# Tuning a nanobody against a thioredoxin family protein

The surface this nanobody covers is built from a helix, a neighbouring strand and a stretch near the end of the target chain. It mixes greasy leucine and valine side chains with acidic ones. The target is a thioredoxin family protein from Geodermatophilaceae, and its sequence may represent a single domain.

Target sequence: MSAVSLSERDFAATVAGDGIVLVDFRAPWCGPSRRFGPVLEAAARRHPDVRLAAVDIEAERDLARAVGVRAVPTLLVYRDGVLVFAEPGALAADSLDLLIATIRDLDMRAVREQYPAG

Starting nanobody: QVQLQESGGGLVQAGGSLRLSCATSTHISSLFSVAWFRQAPGKEREFVAVLFPRSGSTDYANSVKNRFTISRDNAKNTVYLQMNSLKPEDTAVYYCAAKTKDGVLRLEDFFDNWGQGTQVTVSS

The two are predicted to dock like this:
């Protein structure tokens, strides 16, 4: 399953929805970023309830700046509209599976109390 | 602060079994998750298995599925890793890790308590 490309105009609506959204901030000139895409696509196939989106930082410089992304690849994960994970660097497939399993098990009421202005 | 102590490592021949223990200083039910990781020489630490006490769910790395089982004994505040059909590739230092709080912002902050590790060596 290929990632849905996002721009500044559709980013907020996409990440605000129910469920888990993986957002990969990427660049075509970055080798590690290009290698991470297929890893994310495989994870999305293993977890069909999870949506996969991507932001090209060259096309969306203002968006990348606004969310604080300074390196590629950077993975942001939202659940039910709340940013629950942000990390620069690629993740291995097993690490992505662990991350998704962890995010599914979160008590989102407790999370919102810790991060009230998501 | 939760303290974690691994035990049960050792030398075993290929095809053999070992059970690792991770004793915790608190009730298992108070933890968000408990996981096993391993690190072989010259390699990065890798995920092996996780248990989520609240839901009872477990998950495993592909390389250990159907060979390893994570479990717990709440009365003893202990999490186990049963390792069967061991291969030389399973040789590593095995670490127990616990996440005490809901919420995730960074992978390096994911587990907030770690044990010291126990060596497992699988000879052919």
């Amino acid at each position: 399953m290929s990632a849905v490309s996002l721009s500044e105009r559709d980013f907020a609506a996409t990440v605000a929805g129910d469920g888990i959204v993986l957002v990969d901030f990427r660049a075509p000139w970055c080798g590690p970023s290009r290698r991470f895409g297929p890893v994310l696509e495989a994870a999305a196939r293993r977890h069909p309830d999870v949506r996969l989106a991507a932001v090209d930082i060259e096309a969306e410089r203002d968006l990348a700046r606004a969310v604080g992304v300074r390196a590629v690849p950077t993975l942001l994960v939202y659940r039910d509209g709340v940013l629950v994970f942000a990390e620069p660097g690629a993740l291995a497939a097993d690490s992505l599976d662990l991350l998704i399993a962890t995010i599914r098990d979160l008590d989102m009421r407790a999370v919102r109390e810790q991060y009230p202005a998501g | 602060q939760v303290q974690l102590q691994e035990s049960g490592g050792g030398l075993v021949q290929a095809g053999g079994s070992l059970r690792l223990s991770c004793a915790t200083s608190t009730h298992i039910s108070s933890l968000f998750s408990v996981a096993w990781f391993r690190q072989a020489p010259g390699k990065e630490r890798e995920f092996v298995a996780v248990l989520f006490p609240r839901s009872g769910s477990t998950d495993y790395a592909n390389s250990v599925k159907n060979r390893f089982t994570i479990s717990r004994d709440n009365a003893k505040n202990t999490v186990y890793l049963q390792m069967n059909s061991l291969k030389p590739e399973d040789t590593a230092v095995y670490y127990c890790a616990a996440k005490t709080k809901d919420g995730v912002l960074r992978l390096e902050d994911f587990f907030d308590n770690w044990g010291q590790g126990t060596q497992v060596t699988v000879s052919s």

The structures and binding effects here are all computed, so read them as plausible estimates that no experiment has checked. Numbering runs sequentially along each chain, with no antibody scheme applied.

At the start, the nanobody's framework and its three binding loops, CDR1 to CDR3, gather around the target helix running from Asp94 to Asp105. CDR3 also forms backbone hydrogen bonds with the target's Val84 and Glu87. Each design is made from, and compared with, the best one so far, called the template.

## Phe52→Leu

What happens when this CDR2 phenylalanine becomes leucine?

Prediction: The design ranks worse. In the template, Phe52 lies against Ala101, Thr102 and Asp105 of the target helix. Leucine is still hydrophobic but lacks the broad, flat ring, and may cover that patch less well. The mutant cannot be placed reliably on the target, so its contacts are unknown.

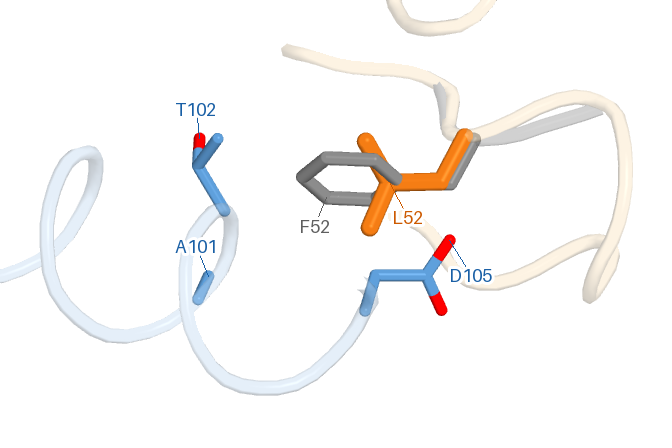
Phe52→Leu laid onto the template's pose near target Ala101, Thr102 and Asp105, with the old side chain gray, the new one orange and the target's residues blue. Only one of the repeated predictions is pictured each time, with dashes for its possible hydrogen bonds; the text counts only contacts that most of the models share.

## Arg54→His

How does histidine do in place of arginine in CDR2?

Prediction: This mutation is predicted to impair binding. Arg54 donates a hydrogen bond to the backbone of target Asp105. Histidine is shorter and usually neutral, so it plausibly struggles to make the same bond, though the modelled complex is too uncertain to show this.

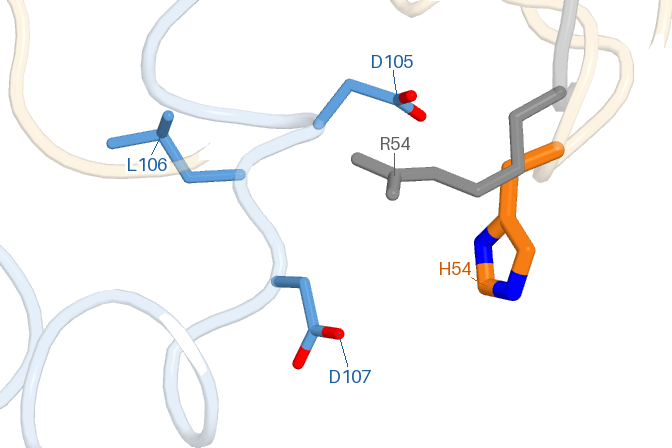
Arg54→His beside target Asp105, Leu106 and Asp107.

## Gly103→Leu

What does adding a leucine side chain at this CDR3 glycine do?

Prediction: It ranks below the template. Gly103 only grazes the target's Leu106, Val111, Gln114 and Tyr115, and with leucine there is no dependable binding arrangement. The side chain may crowd the site, or the loop may need glycine's unusual backbone freedom.

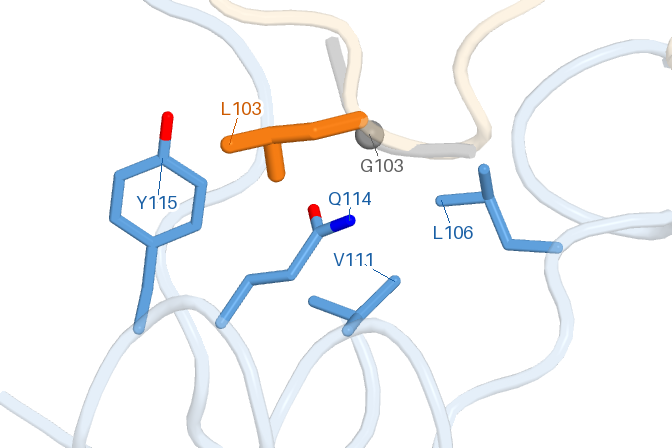
Gly103→Leu with target Leu106, Val111, Gln114 and Tyr115.

## Phe52→Val

How does valine fare at position 52 of CDR2?

Prediction: Binding is expected to suffer. Valine is smaller than leucine, and probably spans even less of the Ala101, Thr102 and Asp105 patch that Phe52 covers on the target. The complex is again unresolved, but greasiness alone seems insufficient here.

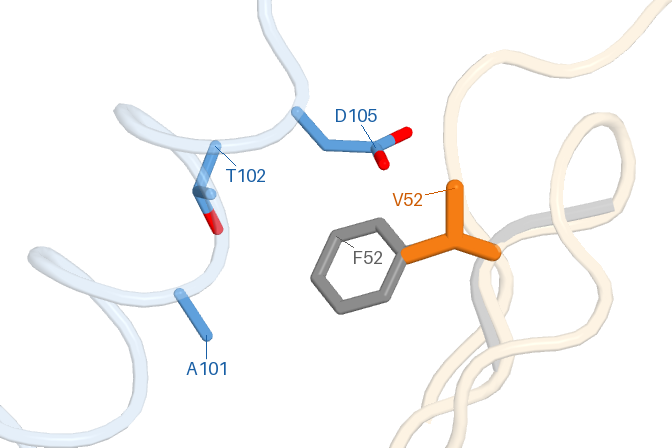
Phe52→Val laid onto the template's pose, with target Ala101, Thr102 and Asp105.

## Val50→Phe

What if a valine in CDR2 grows into an aromatic residue?

Prediction: The mutant ranks worse. Val50 rests on target Leu98, as do the nanobody's Phe47, Phe110 and Phe111. Another ring may overfill an already busy cluster, though the mutant's position on the target is too doubtful to confirm a clash.

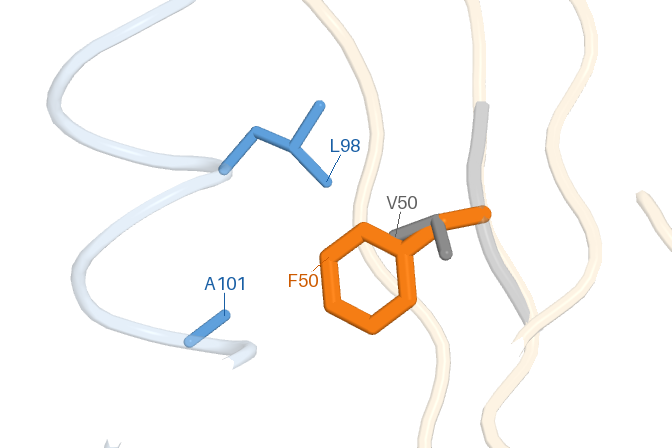
Val50→Phe laid onto the template's pose, with target Leu98 and Ala101.

## Phe52→His

What comes of exchanging one ring for another at position 52?

Prediction: Histidine is predicted to impair binding, and yields no trustworthy complex. It is flat like phenylalanine, but smaller and more polar. Taken with leucine and valine, this suggests that the patch around target Ala101 and Thr102 prefers a side chain that is both large and nonpolar.

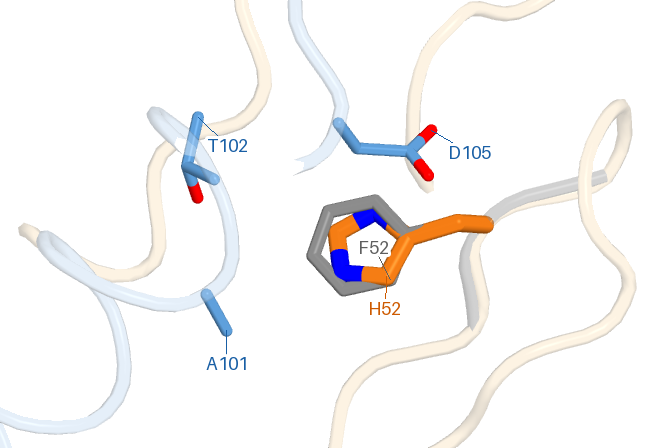
Phe52→His laid onto the template's pose, with target Ala101, Thr102 and Asp105.

## Phe110→Met

How does methionine compare with phenylalanine in CDR3?

Prediction: The design ranks far better and becomes the template. Met110 touches the same target residues as Phe110 did: Leu98, Leu99 and Thr102. Elsewhere, the nanobody's Lys99 now leans on target Thr102.

Such similar contacts do not explain so large a gain. One possibility is that slim, flexible methionine adapts to the helix more easily than a rigid ring, letting its neighbours settle closer.

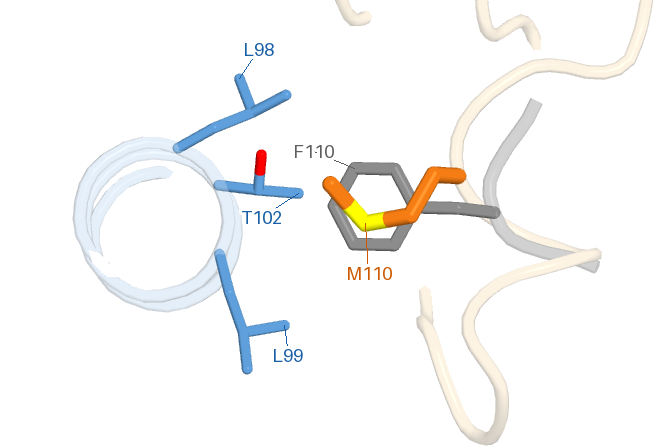
Phe110→Met against target Leu98, Leu99 and Thr102.

## Lys99→Arg

Does it matter which positive residue sits at position 99 of CDR3?

Prediction: Arginine is predicted to improve binding, and joins Met110 in the template. It keeps lysine's contact with target Thr102 and adds a salt bridge to target Asp105. Its forked, charged tip is well suited to pairing with a carboxylate, which probably contributes to the gain.

The rest of CDR3 adjusts too. Val104 gains contact with target Val84 and Tyr115, and Leu105 with target Thr102. Meanwhile, Leu105 loses a backbone hydrogen bond to target Ala86, and Met110 comes away from target Leu98.

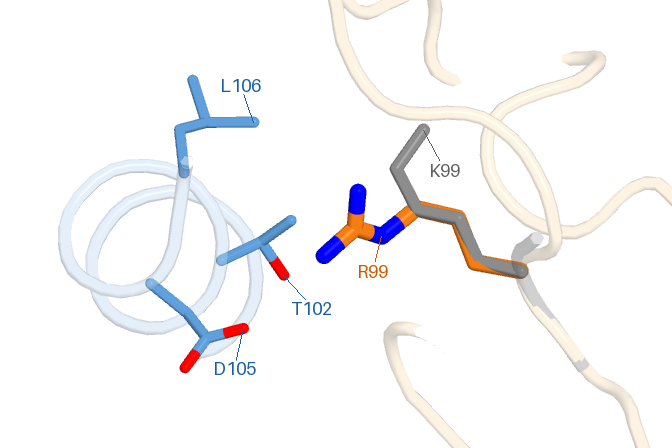
Lys99→Arg with target Thr102, Asp105 and Leu106.

## Arg99→Met

What happens with a long, uncharged side chain at the same position?

Prediction: The ranking is far worse. Met99 still lies against target Thr102, but cannot form the salt bridge to Asp105. The nanobody's Arg54 also loses its hydrogen bond to the Asp105 backbone, and its Leu107 stops pressing against target Glu87. Since all three residues tried here touch Thr102, the charge and the way it is presented look like the deciding features.

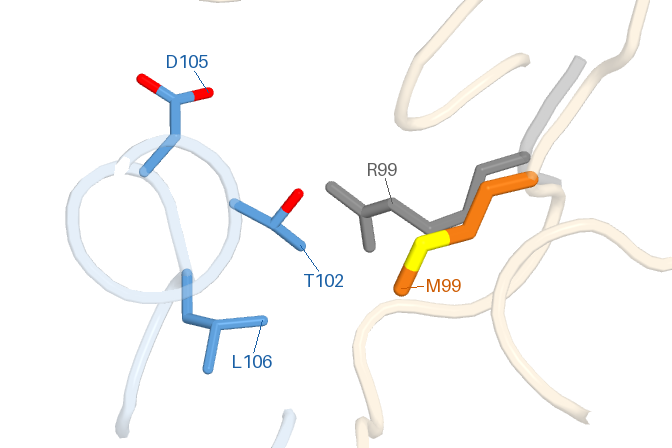
Arg99→Met with target Thr102, Asp105 and Leu106.

## Ser55→Arg

What does an additional arginine in CDR2 do?

Prediction: The design ranks about level with the template, so Ser55 stays. By this point, the serine makes only slight contact with target Asp105. Arg55 lies against that aspartate and forms a salt bridge with it, but also comes near the positive charge of target Arg79. Attraction and repulsion may cancel, or Asp105 may already have enough positive partners.

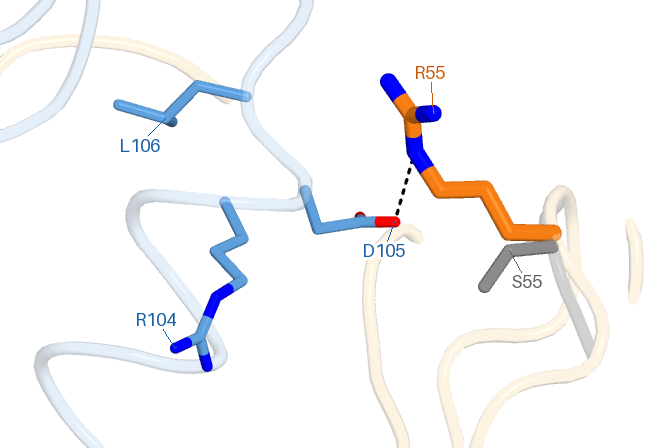
Ser55→Arg with target Arg104, Asp105 and Leu106.

## Glu108→Trp

How does the design respond when a CDR3 glutamate becomes tryptophan?

Prediction: It ranks worse. Glu108 has no consistent partner on the target, and tryptophan merely brushes Glu87. Met110 regains target Leu98, but Arg54 loses its hydrogen bond to the target's Asp105 backbone, and the nanobody's Leu107 leaves target Leu91. The bulky ring seems to unsettle the interface while adding little of its own.

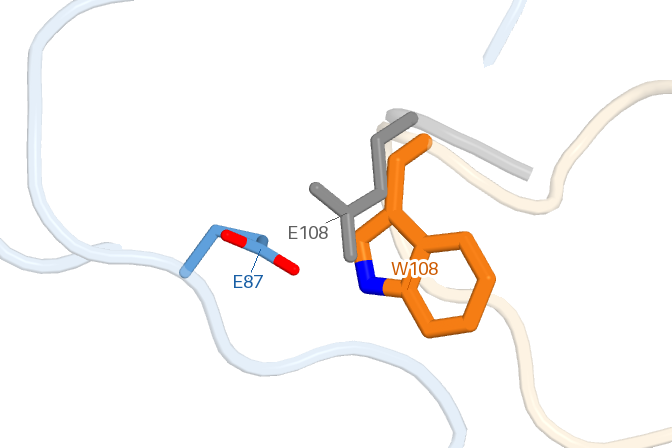
Glu108→Trp near target Glu87.

## Arg54→Ser

What about a small polar residue at position 54 of CDR2?

Prediction: Serine is predicted to impair binding severely. In this template, Arg54 holds target Asp105 through both a backbone hydrogen bond and a salt bridge, whereas Ser54 makes no lasting contact with the target.

Farther away, the nanobody's Asn62 loses its backbone hydrogen bond to target Asp94, and its Glu46 approaches that same negative residue, although Met110 recovers target Leu98. Both serine and histidine fall short here, which points to arginine's reach and charge.

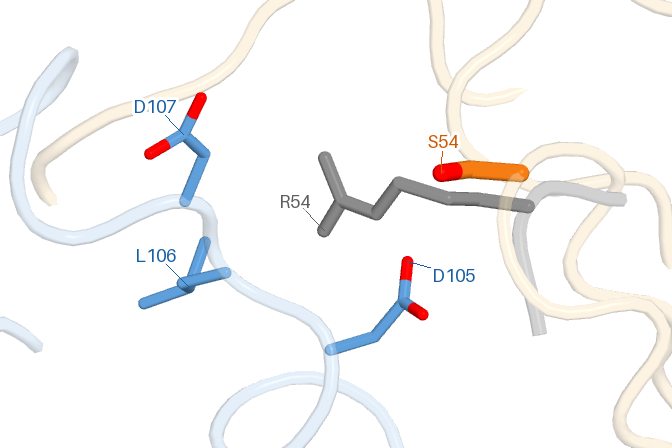
Arg54→Ser with target Asp105, Leu106 and Asp107.

## Val104→Thr

What changes when a CDR3 valine is swapped for its polar lookalike?

Prediction: The ranking hardly moves, and the template keeps valine. Val104 nestles against target Val84 and Tyr115. The similarly shaped threonine retains Val84 and hydrogen bonds to Tyr115 instead, apparently an even trade. Elsewhere, the nanobody's Asp59 meets target Ala101, while its Glu46 moves near the similarly charged target Asp94.

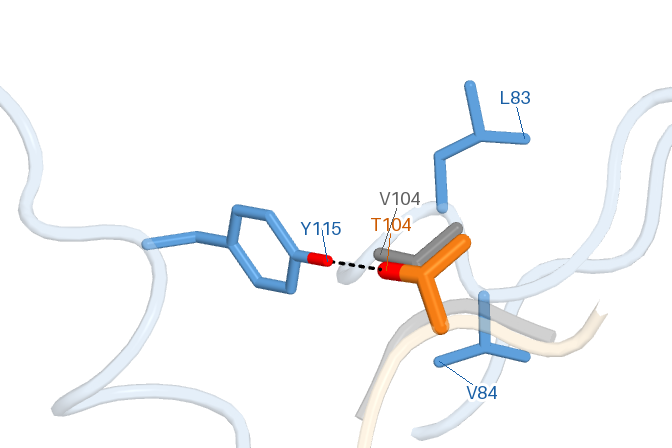
Val104→Thr with target Leu83, Val84 and Tyr115.

## Phe32→Lys

How does lysine do in place of phenylalanine in CDR1?

Prediction: This design ranks better, and the mutation is carried forward. Phe32 lay against the target helix at the start, but in the current template it only skims Asp105, and Lys32 does no more.

The changes appear in CDR3. Leu105 trades contact with target Ile103 for target Leu106, and the nanobody's Asp102 comes near the equally negative target Asp105. These contacts do not clearly account for the gain. Lysine may suit the acidic surroundings from a distance, or removing the ring may let CDR3 shift.

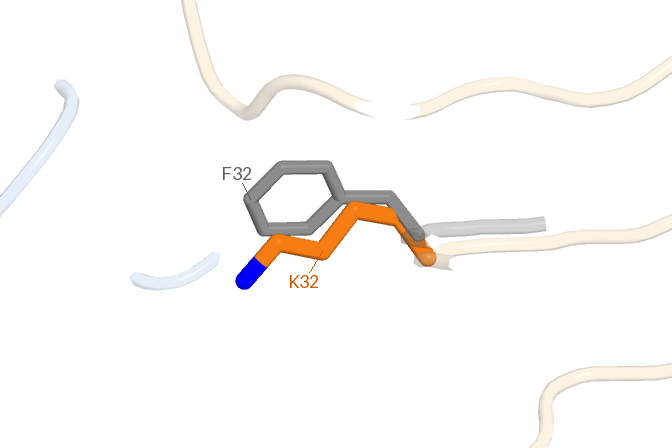
Phe32→Lys, with no target residue close enough to be drawn.

## Gly103→Tyr

What does tyrosine do at position 103 of CDR3?

Prediction: The mutation is expected to weaken binding, so glycine remains. Gly103 lightly touches target Leu106, Val111 and Gln114, and the much larger tyrosine makes only glancing contact with Val84, Gln114 and Tyr115.

Nearby, the nanobody's Leu105 loses target Thr102 and Leu106. Met110 gains target Leu99 and the nanobody's Asp102 moves away from target Asp105, but these apparently do not compensate. As with leucine, a large side chain here may disturb the way the loop sits.

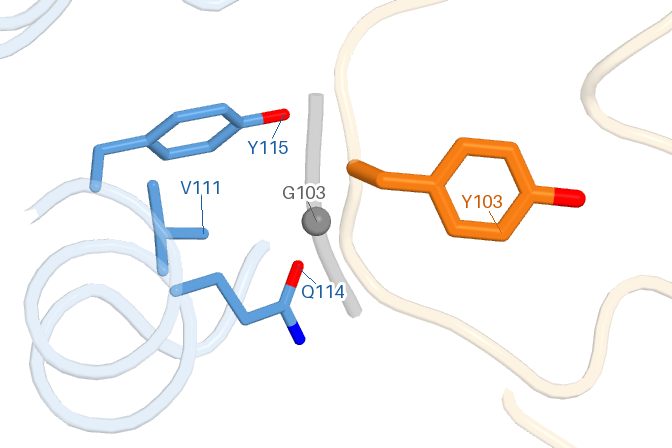
Gly103→Tyr with target Val111, Gln114 and Tyr115.

## The resulting nanobody

The best design is Phe32→Lys + Lys99→Arg + Phe110→Met. It ranks far better than the start, and its interface is predicted with confidence.

Final nanobody: QVQLQESGGGLVQAGGSLRLSCATSTHISSLKSVAWFRQAPGKEREFVAVLFPRSGSTDYANSVKNRFTISRDNAKNTVYLQMNSLKPEDTAVYYCAARTKDGVLRLEDMFDNWGQGTQVTVSS

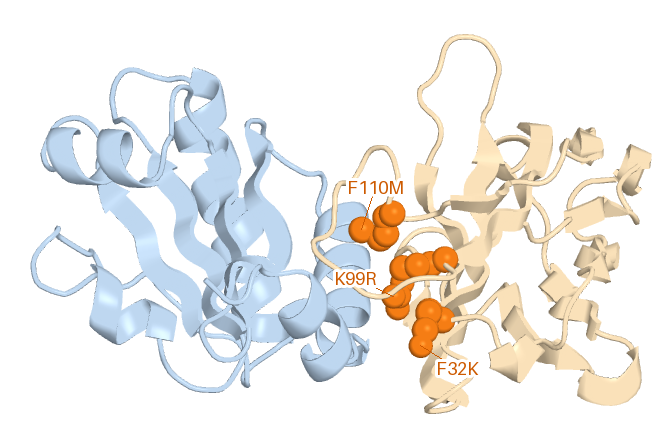
The whole final complex, with the target pale blue, the nanobody pale orange and the side chains that differ from the start as orange spheres.

## What this target wants from a binder

The predictions favor positive charge aimed at target Asp105. Arginines at nanobody positions 54 and 99 both form salt bridges to it, and Arg54 also hydrogen bonds to its backbone. A further arginine at 55 brings no gain, while lysine at 32 is preferred to phenylalanine despite little direct contact.

Along the helix, they favor hydrophobic side chains of the appropriate size. Target Leu98 is surrounded by the nanobody's Phe37, Phe47, Val50 and Phe111. Position 52 does best with phenylalanine over target Ala101, Thr102 and Asp105, whereas position 110, next to Thr102, does much better with methionine.

At the strand, the modelled interface uses backbone hydrogen bonds from the nanobody's Leu105 to target Val84 and from its Leu107 to target Glu87. Both leucines also supply nonpolar contact, though neither is tested by mutation. Position 104 accepts valine or threonine.

The changes to avoid, by these predictions, are removing the charge at nanobody positions 54 or 99, shrinking Phe52, and adding bulk at Val50, Gly103 or Glu108.